# Antibody Fv variants against the HicA family addiction module toxin of Actinomycetes bacterium

Target sequence: MVDPRFPSMKAKQLRRVIDRLGYVRARKGSGSHQTLKAPGRPTIVWAHHDGATLAPGLVHAVLCKQIGLDVEEALALLSKKGR

Starting Fv, numbered sequentially along each chain: VH: QVQLVQSGAEVKKPGSSVKVSCKASGGSSDDLLIGWVRQAPGQGLEWVGSVIIVTGRTNYARKFQGRVTITADKSSNIAYMELTSLRFEDTAVYYCARFDLGEDYDPGGYTSAFLDVWGQGTTVTVSS VL: QSALTQPPSASGSPGQSVTISCTGTYNDIGKYDFVSWYQQHAGKVPKLMIFEVSKRPSGVPDRFSGSKSGNTASLTVSGLQAEDEADYYCSSLEGPYQRYVFGGGTKLTVL

Modelled complex:
């Protein structure tokens, strides 16, 4: 069950959170698929349009399952307005 | 292939500041992640910090937090490292180097980081 | 102080094998494959010799090999040659903190 404190948000907003973790584009591709890498973190694939609204379950899956943050670490990052 | 060229040697007084530049030319389709490493005479390699050129995001070694500012100009592919409140023990060769993040693009694989291309070094001497 | 512990020196005769150790923790060496090794001749810039524990960049001879066991990584130089005399540094990320660290360095002497 997804922790109810996880919000929905625009993909652009979540992408800014990902970028704050040090992720860079590691392989040039189409604008719809990017491989993102960050030192010491799991490789992820980003395939969301900036204007897409991401459900709370997807926000949680990206930050906690794919990137591997614990829940409190992820929620702290989401509460910052560092866009 | 990427080449890194650094600014020239500096002689500074204690308490002053130094700003070393590192211009990246040639290269990869990947976004540039530039690290800074220093080496005092007769001593080992010491991590200072890094910058992602395109975003300006930095990561600093705890020892230098508060005294170092690393910046980048993405239009020219130049990274800068500024160290303030210089002390005699800051005398060192300062290197910039490019992080390579490896060739494993499979999702879920943990990304390493290693310094595959090095600048020639900039000698900073702090003396009264 | 360095987070990664290397012996300060190592030595061997031409043709022998020498192994340099690099001991860290579960979170920098044990769990992940973040170890790299750098060679530095006197007065020269460092050169990457090994990355991701055991991989060699193009141009590095295969007599340089890397491995790890538990929290200790090893660089082995086989068929030792005079030009292998240099300082050797291990490095790693401190996962999950994304900080880069170097070992203290090992001076390899060829006898």
């Amino acid at each position: 069950m997804v922790d109810p404190r996880f919000p929905s948000m625009k993909a652009k907003q979540l992408r800014r959170v990902i970028d704050r973790l040090g992720y860079v584009r590691a392989r040039k591709g189409s604008g719809s698929h990017q491989t993102l890498k960050a030192p010491g973190r799991p490789t992820i694939v980003w395939a969301h349009h900036d204007g897409a609204t991401l459900a709370p379950g997807l926000v949680h899956a990206v930050l906690c399952k794919q990137i591997g943050l614990d829940v409190e670490e992820a929620l702290a990052l989401l509460s910052k307005k560092g866009r | 292939q990427v080449q890194l060229v650094q600014s020239g040697a500096e002689v500074k007084k204690p308490g002053s500041s130094v700003k070393v530049s590192c211009k990246a030319s040639g290269g990869s389709s990947d976004d540039l992640l530039i690290g800074w490493v220093r080496q005092a005479p007769g001593q080992g390699l010491e991590w200072v910090g890094s910058v992602i050129i395109v975003t300006g995001r930095t990561n600093y070694a705890r020892k230098f937090q508060g005294r170092v500012t690393i910046t980048a100009d993405k239009s020219s592919n130049i990274a800068y490292m500024e160290l303030t409140s210089l002390r005699f023990e800051d005398t060192a060769v300062y290197y910039c180097a490019r992080f390579d993040l490896g060739e494993d693009y499979d999702p879920g694989g943990y990304t390493s980081a290693f310094l595959d291309v090095w600048g020639q070094g900039t000698t900073v001497t702090v003396s009264s | 102080q360095s987070a990664l512990t290397q012996p300060p020196s190592a030595s061997g005769s031409p043709g022998q094998s020498v192994t340099i150790s690099c001991t860290g923790t579960y979170n920098d060496i044990g769990k992940y494959d973040f170890v790299s090794w750098y060679q530095q001749h006197a007065g020269k810039v460092p050169k990457l010799m090994i990355f991701e524990v055991s991989k060699r960049p193009s141009g590095v001879p295969d007599r340089f090999s890397g491995s790890k066991s538990g929290n200790t990584a090893s660089l082995t130089v086989s068929g030792l040659q005079a030009e292998d005399e240099a300082d050797y540094y291990c490095s790693s990320l401190e996962g999950p903190y994304q900080r880069y660290v170097f070992g203290g360095g090992t001076k390899l002497t060829v006898l």

All structures and binding changes described here are computed, not measured in the lab.

## Heavy Tyr110Ser

After heavy Tyr110Ser in CDR-H3, predicted affinity is lower than for the starting design, which remains the template. The tyrosine lies against target Arg41 and Pro42, whereas serine only grazes the target. A broad ring probably covers the arginine and proline in a way that a short polar side chain cannot.

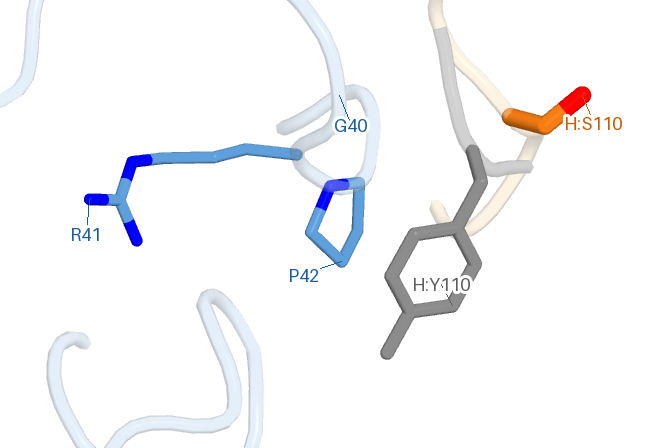
Heavy Tyr110Ser near target Gly40, Arg41 and Pro42, with the old side chain gray, the new one orange and target residues blue. These views use one predicted model apiece and draw its polar contacts as dashes; the text follows the consensus of the predictions, so the two can differ.

## Heavy Ala113Leu

Against the template, heavy Ala113Leu in CDR-H3 likely loses on binding. Both side chains touch target Pro39, and heavy Thr111 now reaches that proline too. No lost contact explains the result, though leucine may be too bulky here.

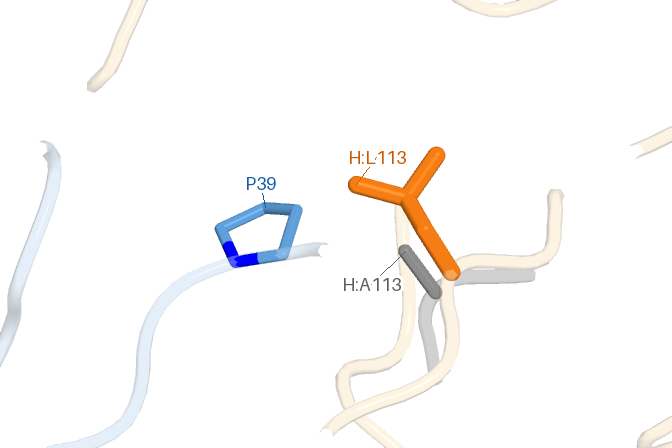
Heavy Ala113Leu beside target Pro39.

## Heavy Leu33Met + heavy Tyr105His + light Leu93Ser

The modeled complex suggests that these swaps, in CDR-H1, CDR-H3 and CDR-L3 respectively, greatly loosen binding. Heavy Met33 keeps the leucine's contact with target Pro39, but light Ser93 lets go of it. Heavy Tyr105 rests on target Ala26, Arg27, Thr35 and Lys37, while histidine only skims Lys37 and Thr43. Either loss could matter, and the variant cannot separate them.

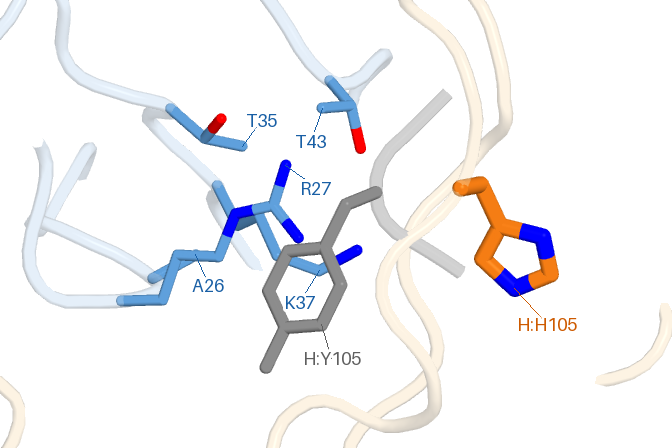
Heavy Tyr105His with target Ala26, Arg27, Thr35, Lys37 and Thr43.

## Heavy Arg57Ala

After heavy Arg57Ala in CDR-H2, predicted affinity is higher, and this variant becomes the template. The arginine lies against Arg20 in a target helix, putting like charges together. Alanine only brushes target Asp19 and Arg20, and heavy Thr55 gains contact with Asp19. Relief of repulsion or crowding plausibly outweighs the reduced packing.

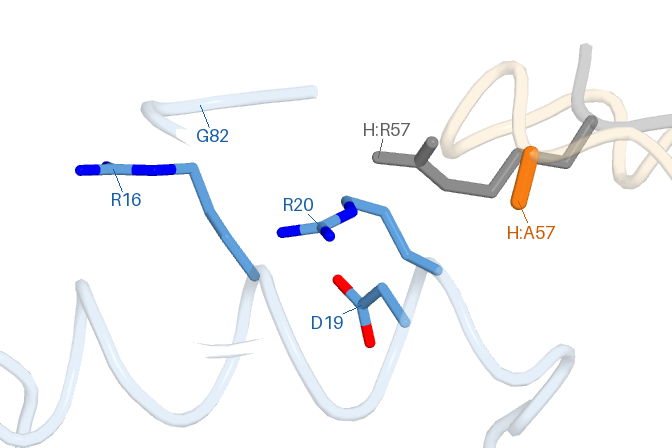
Heavy Arg57Ala with target Arg16, Asp19, Arg20 and Gly82.

## Heavy Asp104Trp + heavy Gly109Glu + light Gln98Asn

Against the new template, these CDR-H3 and CDR-L3 swaps likely lose on binding. Heavy Asp104 makes a backbone hydrogen bond to target Lys37 that tryptophan lacks, while heavy Glu109 retains the glycine's bonds to target Thr43. Shortening light Gln98 shifts its packing from target Gly40 and Arg41 to Pro39 and Gly40. The weakened hold on Lys37 or Arg41 may be responsible, but no swap is isolated.

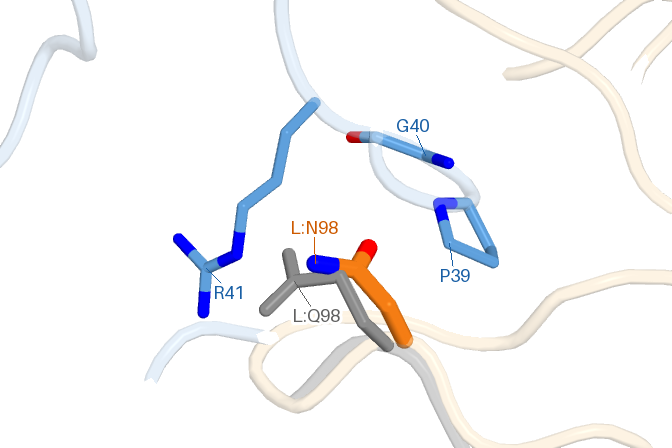
Light Gln98Asn with target Pro39, Gly40 and Arg41.

## Heavy Ala113Val

The modeled complex suggests that heavy Ala113Val loosens binding. Valine still touches target Pro39, but its neighbors rearrange: heavy Ile52 trades target Val24 for Pro39, and heavy Leu101 trades packing on target Lys37 for Val24. With leucine also unfavorable, the position appears to have little room beyond a methyl group.

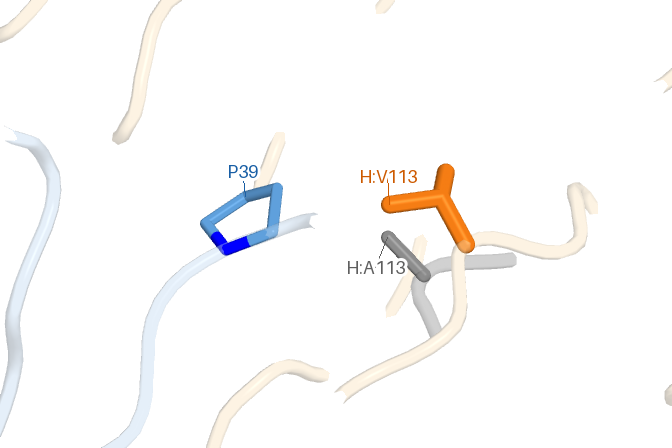
Heavy Ala113Val beside target Pro39.

## Heavy Asp104Gln

After heavy Asp104Gln, predicted affinity is about the same, so the template stands. Glutamine preserves the backbone hydrogen bond to target Lys37 and adds one to Thr43. The aspartate's charge seems dispensable, as fits a contact made through the backbone.

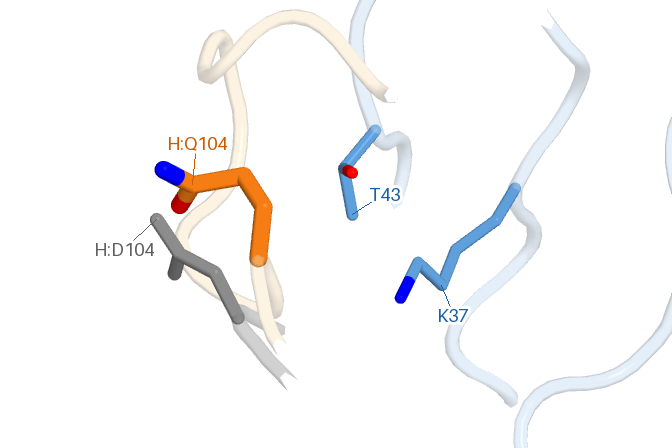
Heavy Asp104Gln with target Lys37 and Thr43.

## Heavy Leu33Ile

Against the template, heavy Leu33Ile likely ties on binding and is not adopted. Isoleucine keeps the contact with target Pro39 and also reaches Val24. Either aliphatic shape seems to suit this nonpolar patch, and the added contact brings no clear gain.

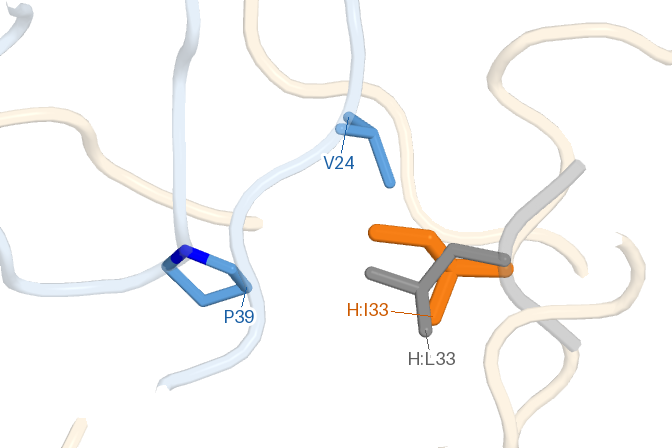
Heavy Leu33Ile with target Val24 and Pro39.

## Heavy Asp30His + heavy Tyr110Phe + heavy Thr111Gly

The modeled complex suggests that these CDR-H1 and CDR-H3 swaps leave binding about unchanged, and none is kept. Heavy His30 reaches target Ala26, where aspartate has no lasting contact. Heavy Phe110 covers target Arg41 and Pro42 as tyrosine does, suggesting that the ring matters more than the hydroxyl.

Heavy Gly111 keeps the backbone bonds with target Gly40 and Arg41 but gives up threonine's packing on Lys37 and Ala38 and its hydrogen bond to Thr43. Gains and losses may be canceling.

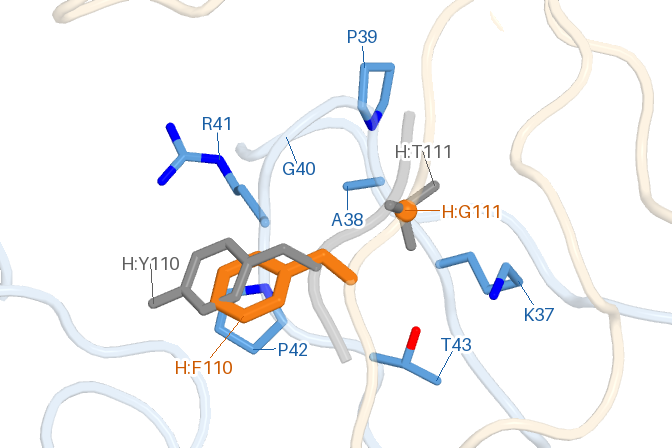
Heavy Thr111Gly + heavy Tyr110Phe along target Lys37 through Thr43.

## Heavy Leu101Gly + heavy Asp104Glu + heavy Gly109Ser

After these CDR-H3 swaps, predicted affinity is far lower. Heavy Leu101 packs against target Lys37 and Pro39 and bonds to Lys37 through its backbone, whereas glycine is scarcely in contact. Heavy Glu104 also loses its hold on Lys37, though heavy Ser109 keeps the bonds to target Thr43. Releasing the lysine and uncovering the proline could explain the drop, without singling out one swap.

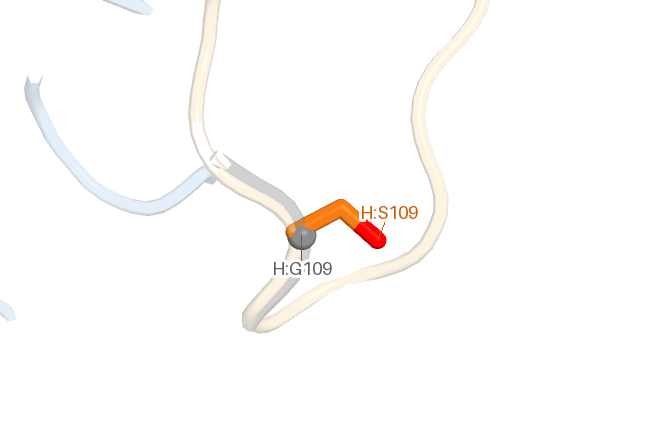
Heavy Gly109Ser, with no target residue close enough to be drawn.

## Heavy Tyr105Asp

Against the template, heavy Tyr105Asp likely wins on binding, and it is carried forward alongside heavy Ala57. The tyrosine spreads over target Ala26, Lys28, Thr35 and Lys37. Aspartate keeps the Thr35 contact and forms a salt bridge with Lys37. On this basic surface, a well-placed negative charge appears to be worth more than broad aromatic packing. The earlier histidine offered no such charge.

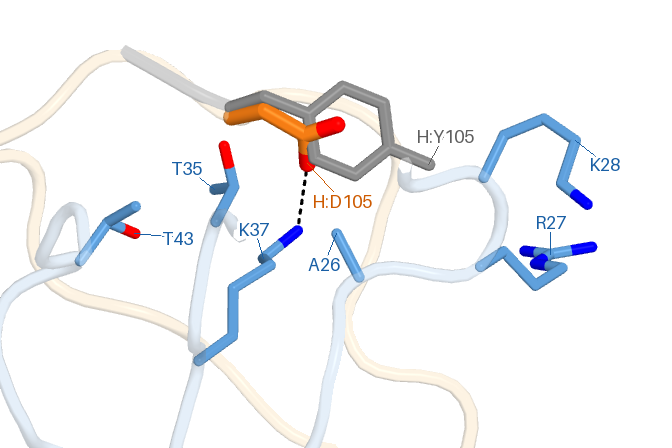
Heavy Tyr105Asp with target Ala26, Arg27, Lys28, Thr35, Lys37 and Thr43.

## Light Phe34Tyr

The modeled complex suggests that light Phe34Tyr in CDR-L1 makes little difference to binding, so the template keeps phenylalanine. Both rings sit against target Gly40, and the added hydroxyl finds no partner on the target. A new backbone hydrogen bond from heavy Gly102 to target Arg27 brings no evident benefit.

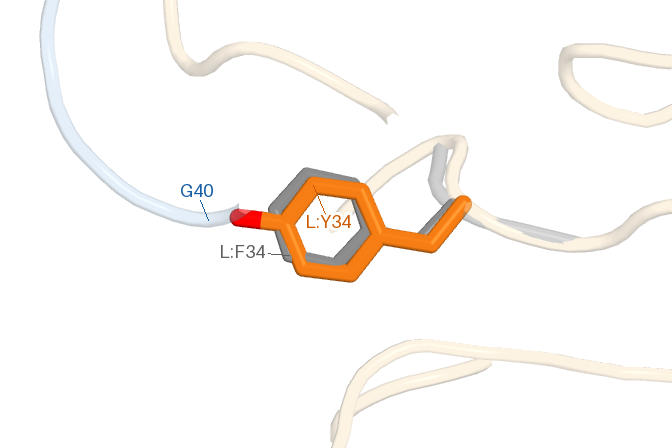
Light Phe34Tyr beside target Gly40.

## Heavy Leu101Met + light Leu93Arg + light Tyr97Arg

After these CDR-H3 and CDR-L3 swaps, predicted affinity is much lower. Heavy Met101 retains the leucine's contacts and adds target Ala38, light Arg93 still touches target Pro39, and light position 97 stays clear of the target. Only the hydrogen bond from heavy Thr111 to target Thr43 disappears, which hardly explains so large a fall. Added positive charge near a basic target is a possible cause, untested on its own.

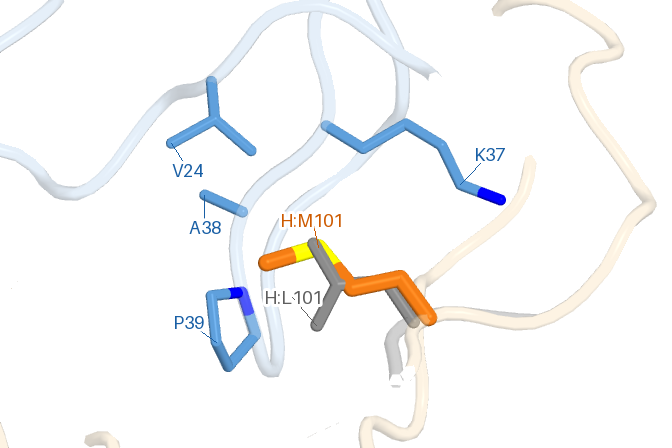
Heavy Leu101Met with target Val24, Lys37, Ala38 and Pro39.

## Light Pro96Thr

Against the template, light Pro96Thr in CDR-L3 likely ties on binding and is set aside. Proline just grazes target Arg41, and threonine makes no lasting contact, although light Gln98 gains a hydrogen bond to that arginine. The position looks peripheral.

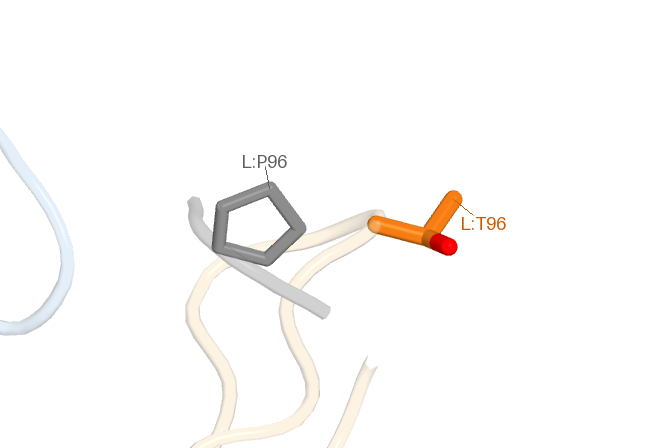
Light Pro96Thr, with the old binder laid onto the new pose and no target residue close enough to be drawn.

## Heavy Pro107Gln

The modeled complex suggests that heavy Pro107Gln in CDR-H3 loosens binding. Proline rests on target Val45, which glutamine abandons. The backbone bond between heavy Gly108 and target Thr43 also goes, as do the links from heavy Asp104 and Asp105 to target Lys37. The rigid proline probably holds the loop in shape as well as providing a nonpolar contact.

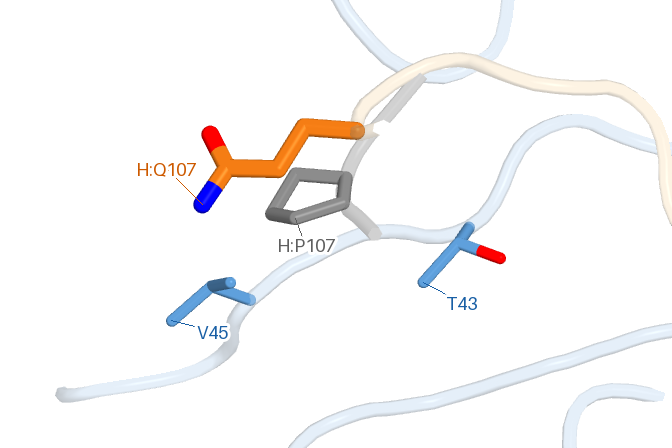
Heavy Pro107Gln with target Thr43 and Val45.

## Heavy Leu33Ile + heavy Ile52Val + heavy Asp104Gln

After these swaps across the heavy CDRs, predicted affinity is higher, and all enter the template. Heavy Ile33 adds target Val24 to its Pro39 contact, heavy Val52 touches target Gly22 and Val24 as isoleucine does, and heavy Gln104 keeps the backbone bond to target Lys37.

Heavy Leu33Ile and Asp104Gln each tied alone, but that was before heavy Asp105 arrived, so heavy Ile52Val cannot simply take the credit. The two aliphatic swaps may fit better together around Val24.

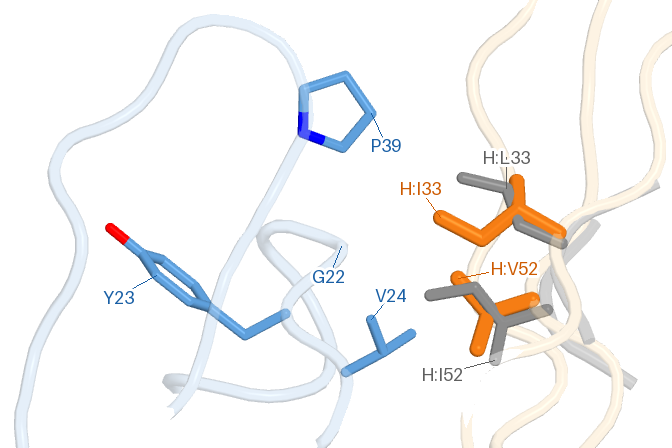
Heavy Ile52Val + heavy Leu33Ile with target Gly22, Tyr23, Val24 and Pro39.

## Heavy Phe99Pro

Against the template, heavy Phe99Pro at the base of CDR-H3 likely loses heavily on binding. Phenylalanine only brushes target Pro39, while proline packs against it, so the contacts do not account for the loss. Proline removes a large ring and a backbone NH, which may disturb the loop's support.

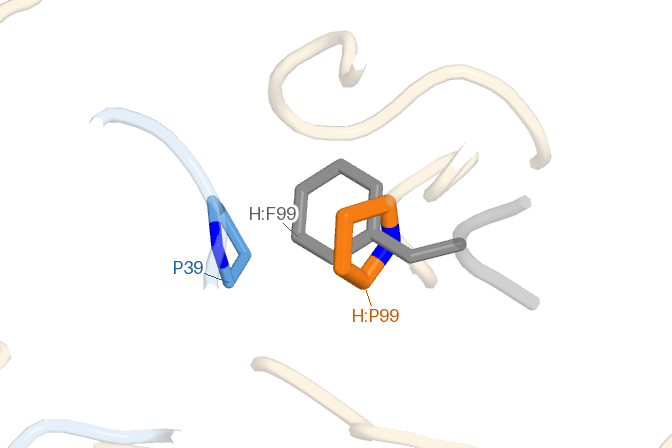
Heavy Phe99Pro beside target Pro39.

## The resulting design

The best design carries heavy Leu33Ile + Ile52Val + Arg57Ala + Asp104Gln + Tyr105Asp, with the light chain unchanged. It is predicted to bind far better than the starting Fv, and its interface is modeled with confidence.

Its sequence is: VH: QVQLVQSGAEVKKPGSSVKVSCKASGGSSDDLIIGWVRQAPGQGLEWVGSVVIVTGATNYARKFQGRVTITADKSSNIAYMELTSLRFEDTAVYYCARFDLGEQDDPGGYTSAFLDVWGQGTTVTVSS VL: QSALTQPPSASGSPGQSVTISCTGTYNDIGKYDFVSWYQQHAGKVPKLMIFEVSKRPSGVPDRFSGSKSGNTASLTVSGLQAEDEADYYCSSLEGPYQRYVFGGGTKLTVL

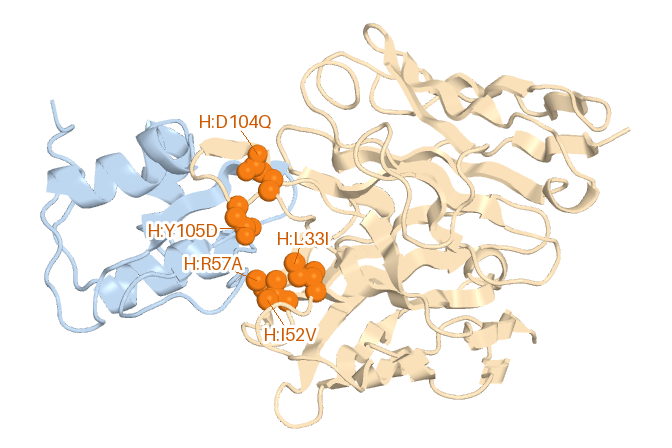
The whole final complex, with the target pale blue, the binder pale orange and side chains that differ from the start as orange spheres.

## What the predictions favor against this target

The interface centers on target Lys37 through Thr43, held mainly by CDR-H3. The predictions favor an acidic side chain at heavy 105 to pair with Lys37, supported by backbone bonds from heavy 101, 102 and 104. Heavy Gly108, Gly109 and Thr111 bond to the target backbone at Gly40, Arg41 and Thr43. Keep an aromatic ring at heavy 110 over target Arg41 and Pro42, and proline at heavy 107 against target Val45.

Around target Pro39 and Val24, the favored surface is nonpolar and closely fitted: heavy Ile33, Val52, Leu101 and a small Ala113, with light Leu93. Light Phe34 and Gln98 cover target Gly40 and Arg41. Opposite target Arg20, a small neutral residue at heavy 57 is preferred to arginine.

Avoid enlarging heavy 113, putting serine at heavy 110, or replacing heavy Pro107 with glutamine or heavy Phe99 with proline. Stripping the side chains at heavy 101 or light 93 and adding arginines to CDR-L3 also look unfavorable, though that evidence comes only from combined swaps. In these models, matching charge and preserving loop shape appear to matter more than adding contacts.